Side-chain swaps in a nanobody against a Luteitalea four-helix bundle protein

Target sequence: MDIKSFRDLDVWRTSMDLARRVYTATSRLPWPHRNEIGAQMRRASVSAPSNLAEGFRQGSLRAYTRHVRIAAGSMAELETQAQLATDLTLWPPEDGAEVKDLAVRTSQMLTALALSLEARSELRRRPR

Starting nanobody: EVQLVESGGGLVQAGGSLRLSCVASGITVKNKMMAWYRQPPGNERDWVATIDGGLIIYADSVKGRFTVSRDNAKNTLYLQMNSLEPEDTATYYCWDFRNPIWGQGTLVTVSS

Folding the sequences together gives this model.
Amino acid sequence: MDIKSFRDLDVWRTSMDLARRVYTATSRLPWPHRNEIGAQMRRASVSAPSNLAEGFRQGSLRAYTRHVRIAAGSMAELETQAQLATDLTLWPPEDGAEVKDLAVRTSQMLTALALSLEARSELRRRPR
Amino acid sequence: EVQLVESGGGLVQAGGSLRLSCVASGITVKNKMMAWYRQPPGNERDWVATIDGGLIIYADSVKGRFTVSRDNAKNTLYLQMNSLEPEDTATYYCWDFRNPIWGQGTLVTVSS
Repeated sequence: MDIKSFRDLDVWRTSMDLARRVYTATSRLPWPHRNEIGAQMRRASVSAPSNLAEGFRQGSLRAYTRHVRIAAGSMAELETQAQLATDLTLWPPEDGAEVKDLAVRTSQMLTALALSLEARSELRRRPR
Repeated sequence: EVQLVESGGGLVQAGGSLRLSCVASGITVKNKMMAWYRQPPGNERDWVATIDGGLIIYADSVKGRFTVSRDNAKNTLYLQMNSLEPEDTATYYCWDFRNPIWGQGTLVTVSS
């Protein structure tokens, strides 16, 4: 069983922690926003650790790289949604700041990881 | 306060070996996503290797010559450098992606 592999990844643990915090923060959104933009934020937050686990389990660095990029895209989506909810004063500004800060941190980790993986991939060519 | 202290650099002849250490305080190195970078004199900082969990990714320029490892009991990340070349001359830094603070680094000079 390869469960220990992706569960040992710091980026997966960080993205799981972010998802838990998004669920807590979005539960405090007033209706109907909780079930609209709140649902979108929850979906984006779950997408990151889900993609990391799926890509890692597929067992190739190319597949992992692709899924890491998808996870990073979900963090940009979440950052945007958290900012919008804050701009519209839909939740306490401290909740928005917490979600945004952790999403930015997670995005930085995901981007750095993707760049590491792509730098290796860019140097791989078929030998002549 | 998070601190990363690199050590183990020095002057070595081409073909030689060195082991660099990165001692962490304020965080644990166990299971953390960390990296090694190097900055050749007068140049930009270059990526060397990334470790996250059991996954270790090396830049192609060092693959097969360098090895990253951890000692969780000593809270230390290592870079074992073998078959050193003059192009490996740089100040080497370890990096914690969750607490992105650069240390002083450790200088490696490889003479021909």

The site is mostly helical. It includes the target's L9, D10 and V11, an aromatic pair at F56 and Y64, and a stretch from R105 to R120 where M109, L113 and L117 offer greasy surface. Numbering is sequential along each chain, with no antibody scheme. All structures and binding outcomes here come from computation, and none has been measured. Each candidate is built on the parent, meaning the best design so far.

The first swap is I57Y in CDR2, where the isoleucine rests on target L117 and R120. It is expected to lower affinity. The tyrosine adds target L113 and S116, but binder L55 loses target Y64, so the ring may be disturbing its neighbor's fit.

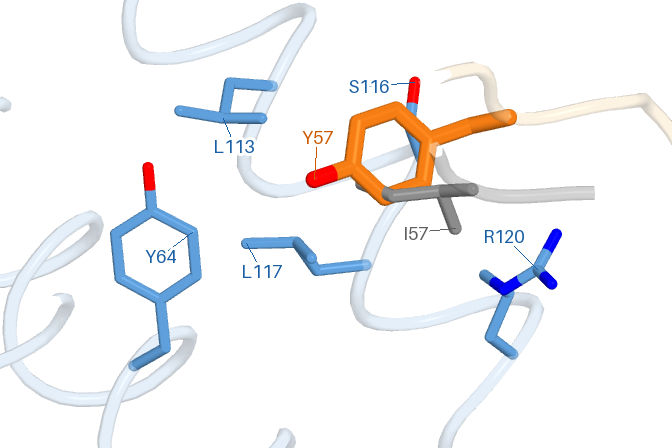
I57Y beside target Y64, L113, S116, L117 and R120, with the old side chain gray, the new one orange and target residues blue. Here and below, any dashes link polar atoms that lie close in one sampled model; the discussion ignores those that don't recur across predictions.

V29R+P100N replaces a CDR1 valine with no steady target contact and a CDR3 proline that grazes target R105. Grafting the pair onto the parent improves its predicted grip, and it becomes the new parent. Binder R29 forms a salt bridge with target D10, while N100 makes no steady contact. Binder R98 moves its own bridge from target D10 to D17, and the backbone of binder K30 hydrogen-bonds to target R13. Pairing both acids plausibly helps, though neither swap is tested alone.

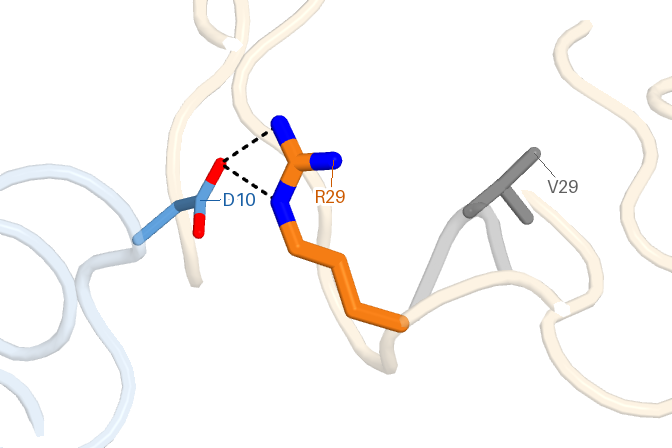
V29R at target D10, with the old binder laid onto the new pose.

R29K+K32V changes that bridging arginine and a lysine that only brushes target D10. For this variant, the computed affinity declines. K29 finds no steady partner, V32 skims target D10 and R13, and binder R98 returns from target D17 to D10. A positive charge alone may not replace arginine's reach and forked tip, but K32V could also contribute.

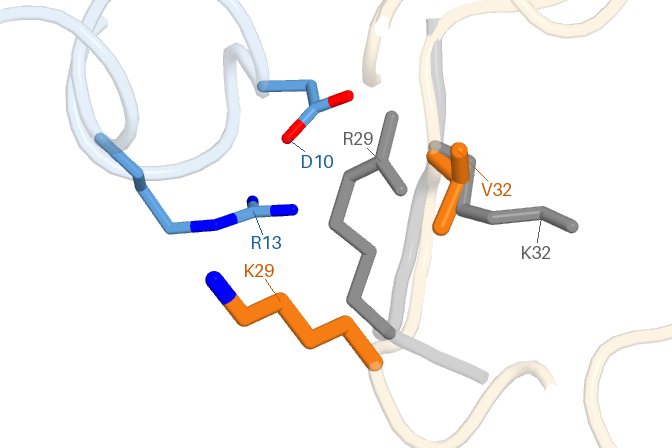
R29K+K32V near target D10 and R13.

D52W alters a CDR2 aspartate that packs against target L9 and D10 and hydrogen-bonds to the backbone of D10 and V11. Computationally, it binds very unfavorably compared with the parent. No reliable pose emerges. Tryptophan is much bulkier and cannot accept hydrogen bonds as a carboxylate does.

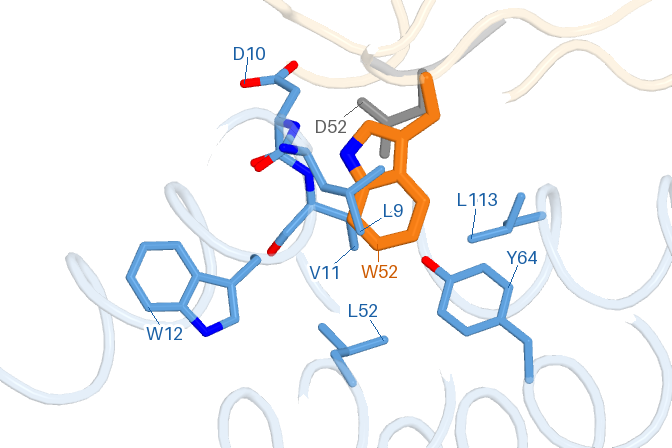
D52W laid onto the parent's pose, near target L9, D10, V11 and W12.

D52Y+Y58N swaps the same aspartate along with a tyrosine at the fringe of target R120. The modelled grip loosens sharply. The binder cannot be placed with confidence, and the missing aspartate is again the likelier cause.

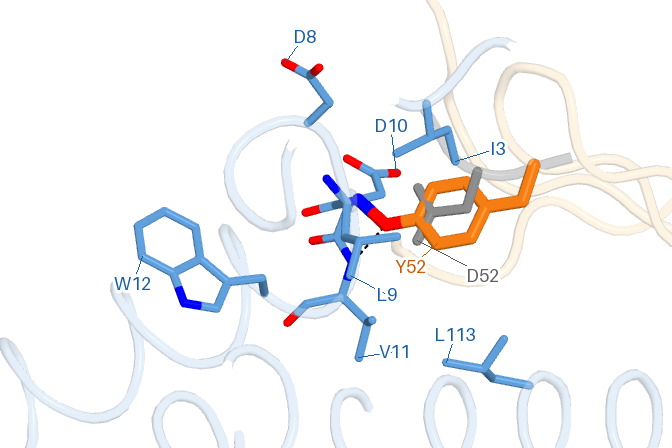
D52Y among target D8, L9, D10, V11 and W12.

In N31K+M33H, the asparagine lightly touches target D8, D10 and R13, while the methionine packs on target D10, M109 and L113 and bonds to D10 through its backbone. Set against the parent, the variant's predicted binding is far inferior. With no dependable pose, I can only suspect that a polar ring suits this greasy patch poorly.

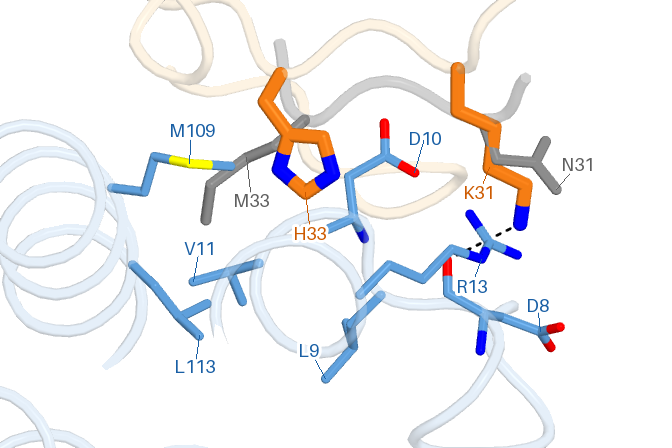
N31K+M33H with target D8, D10, R13, M109 and L113.

R29F+I57V changes the arginine paired with target D10 and the isoleucine on target L117 and R120. This is expected to lower affinity greatly. The pose is uncertain. Phenylalanine cannot form a salt bridge and valine has less reach, so either could be responsible.

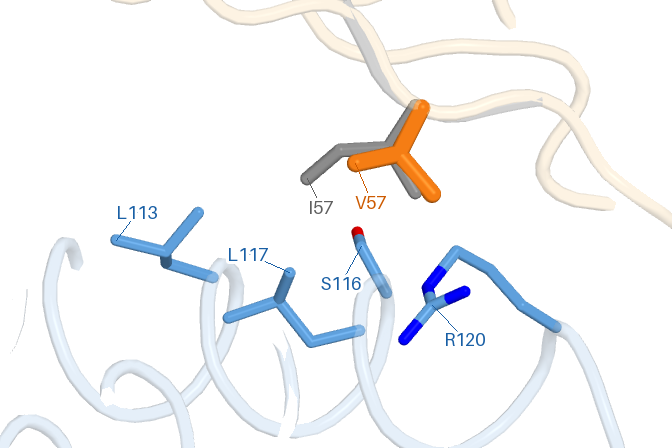
I57V laid onto the parent's pose, by target L113, S116, L117 and R120.

G53Y puts a ring where a CDR2 glycine just meets target D8 and L9. Grafting it onto the parent loosens the predicted grip considerably. The tyrosine packs on target I3, D8 and L9, while binder R29 stops packing on target D10. The added contacts don't explain the drop; perhaps the loop needs glycine's backbone freedom.

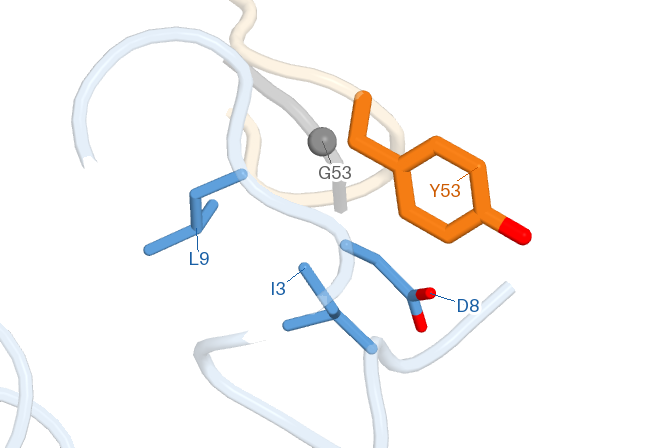
G53Y against target I3, D8 and L9.

M33Y changes only the methionine lying on target D10, M109 and L113. The computed affinity falls steeply. No convincing pose is found, which suggests that this spot needs a slim, flexible chain and has trouble fitting a rigid ring.

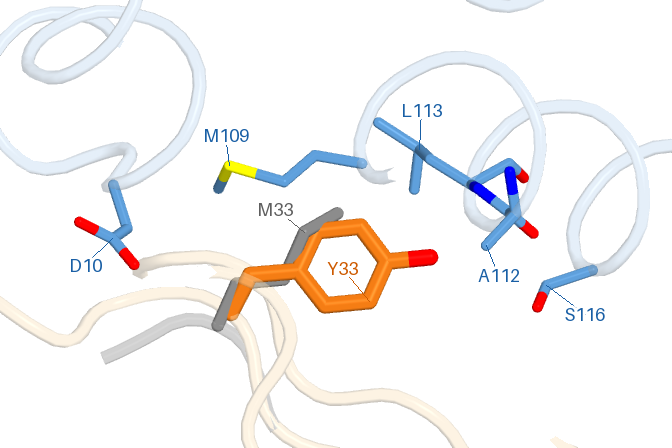
M33Y laid onto the parent's pose, near target D10, M109, A112 and L113.

D52R+N99E replaces the backbone-binding aspartate and a CDR3 asparagine in light contact with target R105. In the model, it binds far less favorably than the parent. Both new charges look complementary to nearby target residues, D10 and R105, yet no firm pose results. Arginine probably fails because it cannot accept hydrogen bonds from the target backbone.

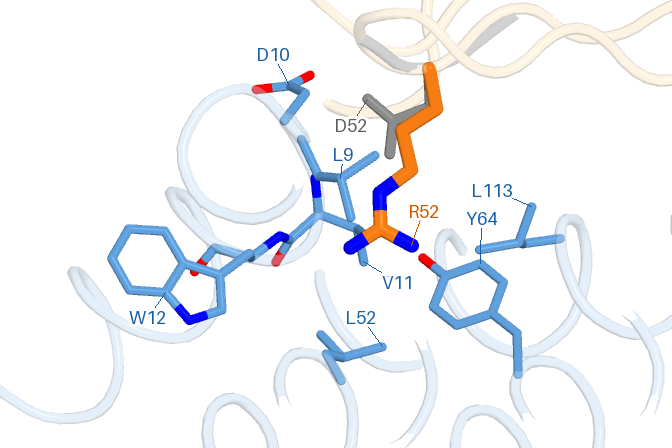
D52R laid onto the parent's pose, near target L9, D10, V11 and W12.

R98F swaps a CDR3 arginine that packs on target T14 and M109 and bridges to D17. The predicted grip tightens, and this becomes the parent. F98 lies against target T14, L102, R105 and M109, with a backbone hydrogen bond to R105, although binder R29 loses its packing on target D10. Covering this largely nonpolar surface seems worth more than an exposed salt bridge.

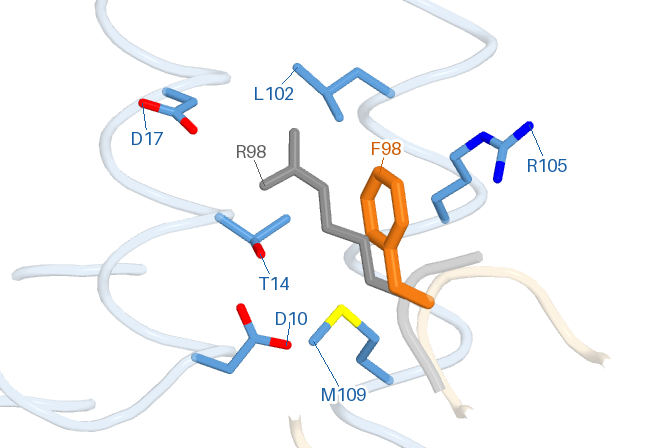
R98F with target T14, D17, L102, R105 and M109.

G53S+F98D changes that phenylalanine and the glycine beside target D8 and L9. Compared with the parent, its computed binding is much inferior. There is no trustworthy pose. Aspartate would put a charge against target L102 and M109, but losing the glycine may matter too.

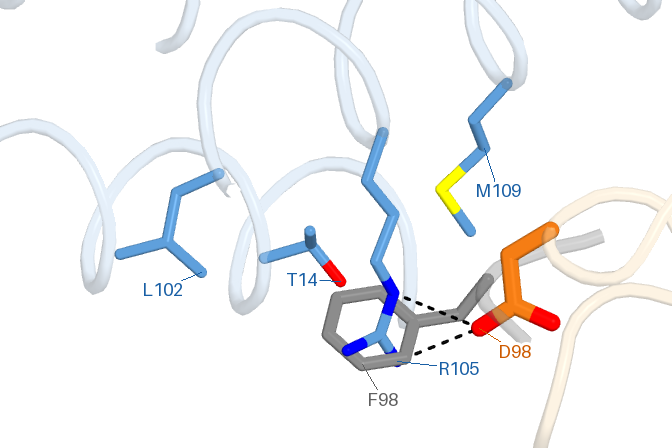
F98D by target T14, L102, R105 and M109.

K32N replaces a lysine at the edge of target D10. It is expected to leave affinity about intact, and the parent stays. The asparagine is just as peripheral. Elsewhere, binder R29 and I57 pick up target T14 and S116 respectively, while binder D60 loses hydrogen bonds to target S121. The lysine's charge appears dispensable.

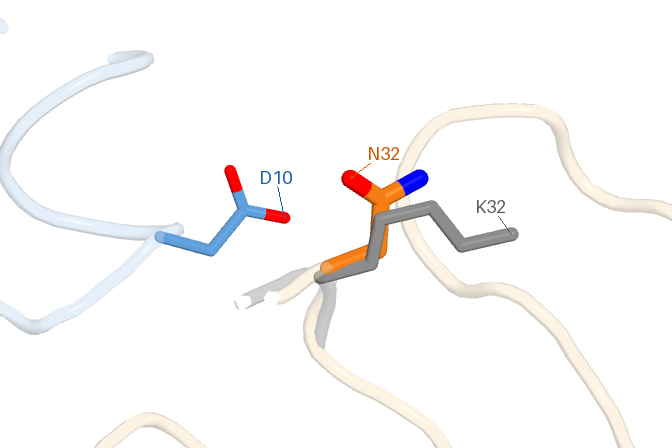
K32N next to target D10.

D52S+L55A shortens the aspartate on the target's D10 and V11 backbone and a CDR2 leucine resting on target F56 and Y64. Grafting these onto the parent greatly loosens its modelled grip. No pose is well supported. Both new side chains may be too short to reach their partners.

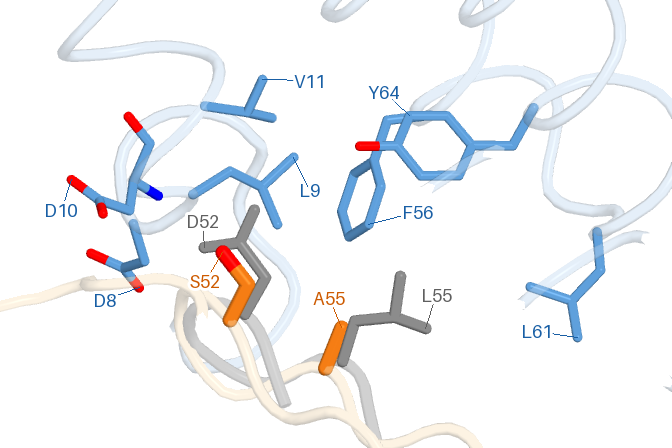
D52S+L55A laid onto the parent's pose, near target D10, V11, F56 and Y64.

T50I+I57V changes a CDR2 threonine hydrogen-bonded to target S116 and the isoleucine on target L117 and R120. The predicted affinity declines. I50 packs on target L113 and L117, and V57 moves to target L61. Binder W47 and D60 lose target A119 and S121 respectively. New hydrogen bonds from binder R29 and F97 apparently don't compensate for the weakened hold around target S116.

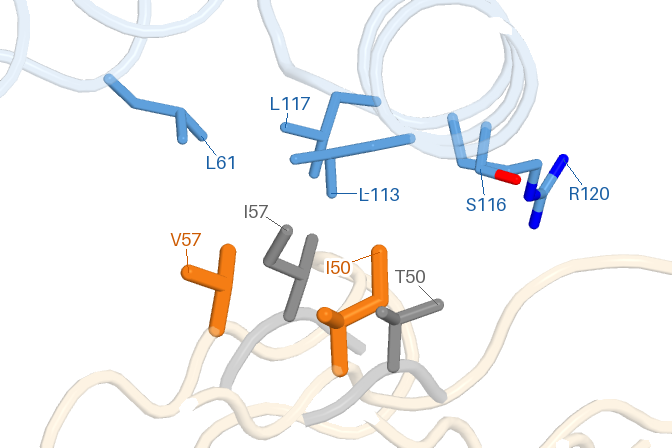
T50I+I57V among target L61, L113, S116, L117 and R120.

G53L+L55N replaces the glycine near target D8 and L9 and the leucine on target F56 and Y64. Computationally, it binds much worse than the parent. The placement is unreliable. A stiffer loop and a polar amide facing aromatic rings are both plausible causes.

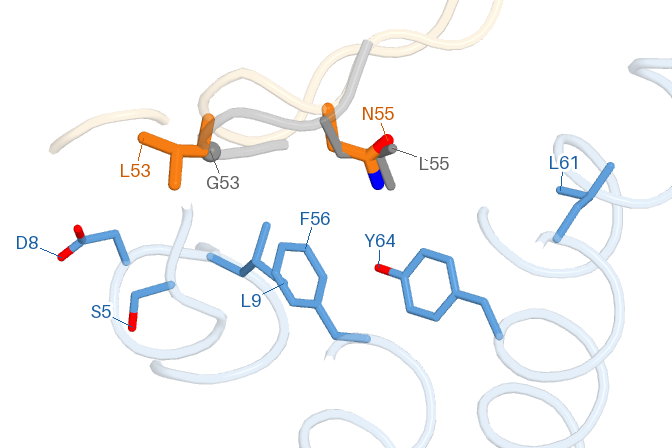
G53L+L55N near target D8, L9, F56 and Y64.

D52G removes the side chain that bonds to the backbone of target D10 and V11. The predicted grip loosens markedly. The binder shifts, leaving G52 grazing target L113, and binder N31 now meets target I3 and D8. Since glycine adds no bulk, crowding cannot explain every loss at position 52; the missing hydrogen bonds fit them all.

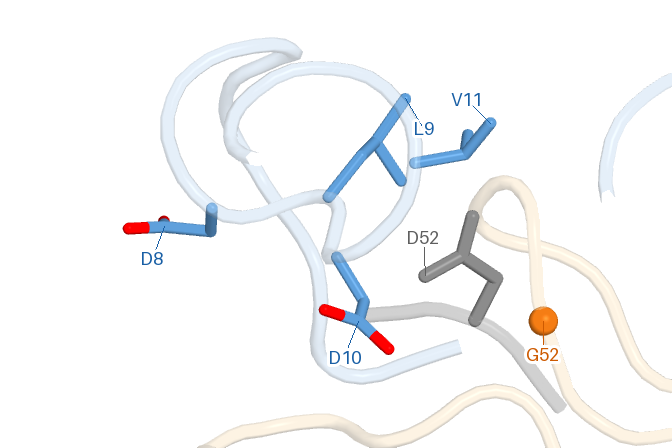
D52G with target D8, L9, D10 and V11.

L55F+F97V swaps the leucine on target F56 and Y64 and a CDR3 phenylalanine on target A112. Set against the parent, its predicted binding is superior, so both swaps are kept. F55 spans target F56, L61, Y64, L113 and L117. V97 packs on target Q108 and M109 and makes a backbone hydrogen bond to Q108. Binder D60 also gains a salt bridge with target R120, and binder N99 a hydrogen bond to target R105. The ring probably fills the hydrophobic patch better, though the two swaps' contributions cannot be separated.

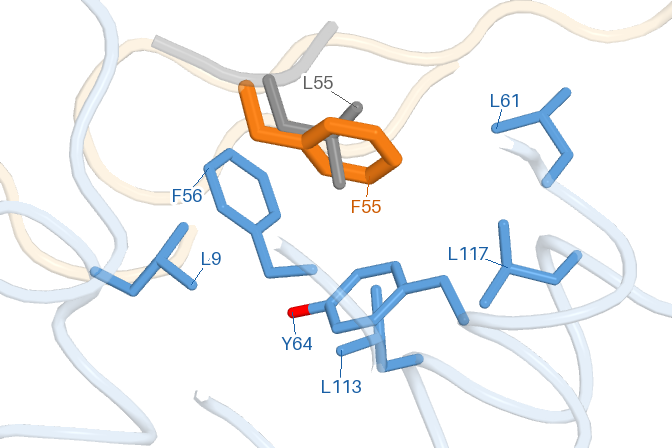
L55F among target F56, L61, Y64, L113 and L117.

That candidate is the overall best. It carries V29R+L55F+F97V+R98F+P100N and is predicted to bind far better than the start, with a confidently modelled interface.

Final nanobody: EVQLVESGGGLVQAGGSLRLSCVASGITRKNKMMAWYRQPPGNERDWVATIDGGFIIYADSVKGRFTVSRDNAKNTLYLQMNSLEPEDTATYYCWDVFNNIWGQGTLVTVSS

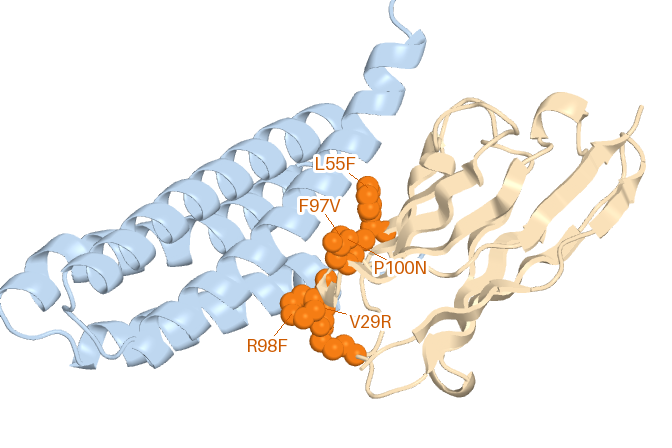
The final complex, with the target pale blue, the binder pale orange and side chains that differ from the start as orange spheres.

For this target, the predictions favor a precise polar anchor with hydrophobic packing around it. Binder D52 holds the backbone of target D10 and V11, with glycine beside it at 53 and flexible M33 on target M109 and L113. Phenylalanine suits binder position 98, against target L102 and M109. With less certainty, because they change only in pairs, the predictions also favor R29 facing target D10, F55 on the patch around target F56 and Y64, V97 by target Q108, and T50 bonded to target S116. Binder I57 is best left on target L117 and R120, while position 32 tolerates asparagine.

They argue against replacing binder D52, putting tyrosine at 33, 53 or 57, and probably against small polar side chains at 55 or 98. Extra contacts are a poor bargain when they disturb those already in place.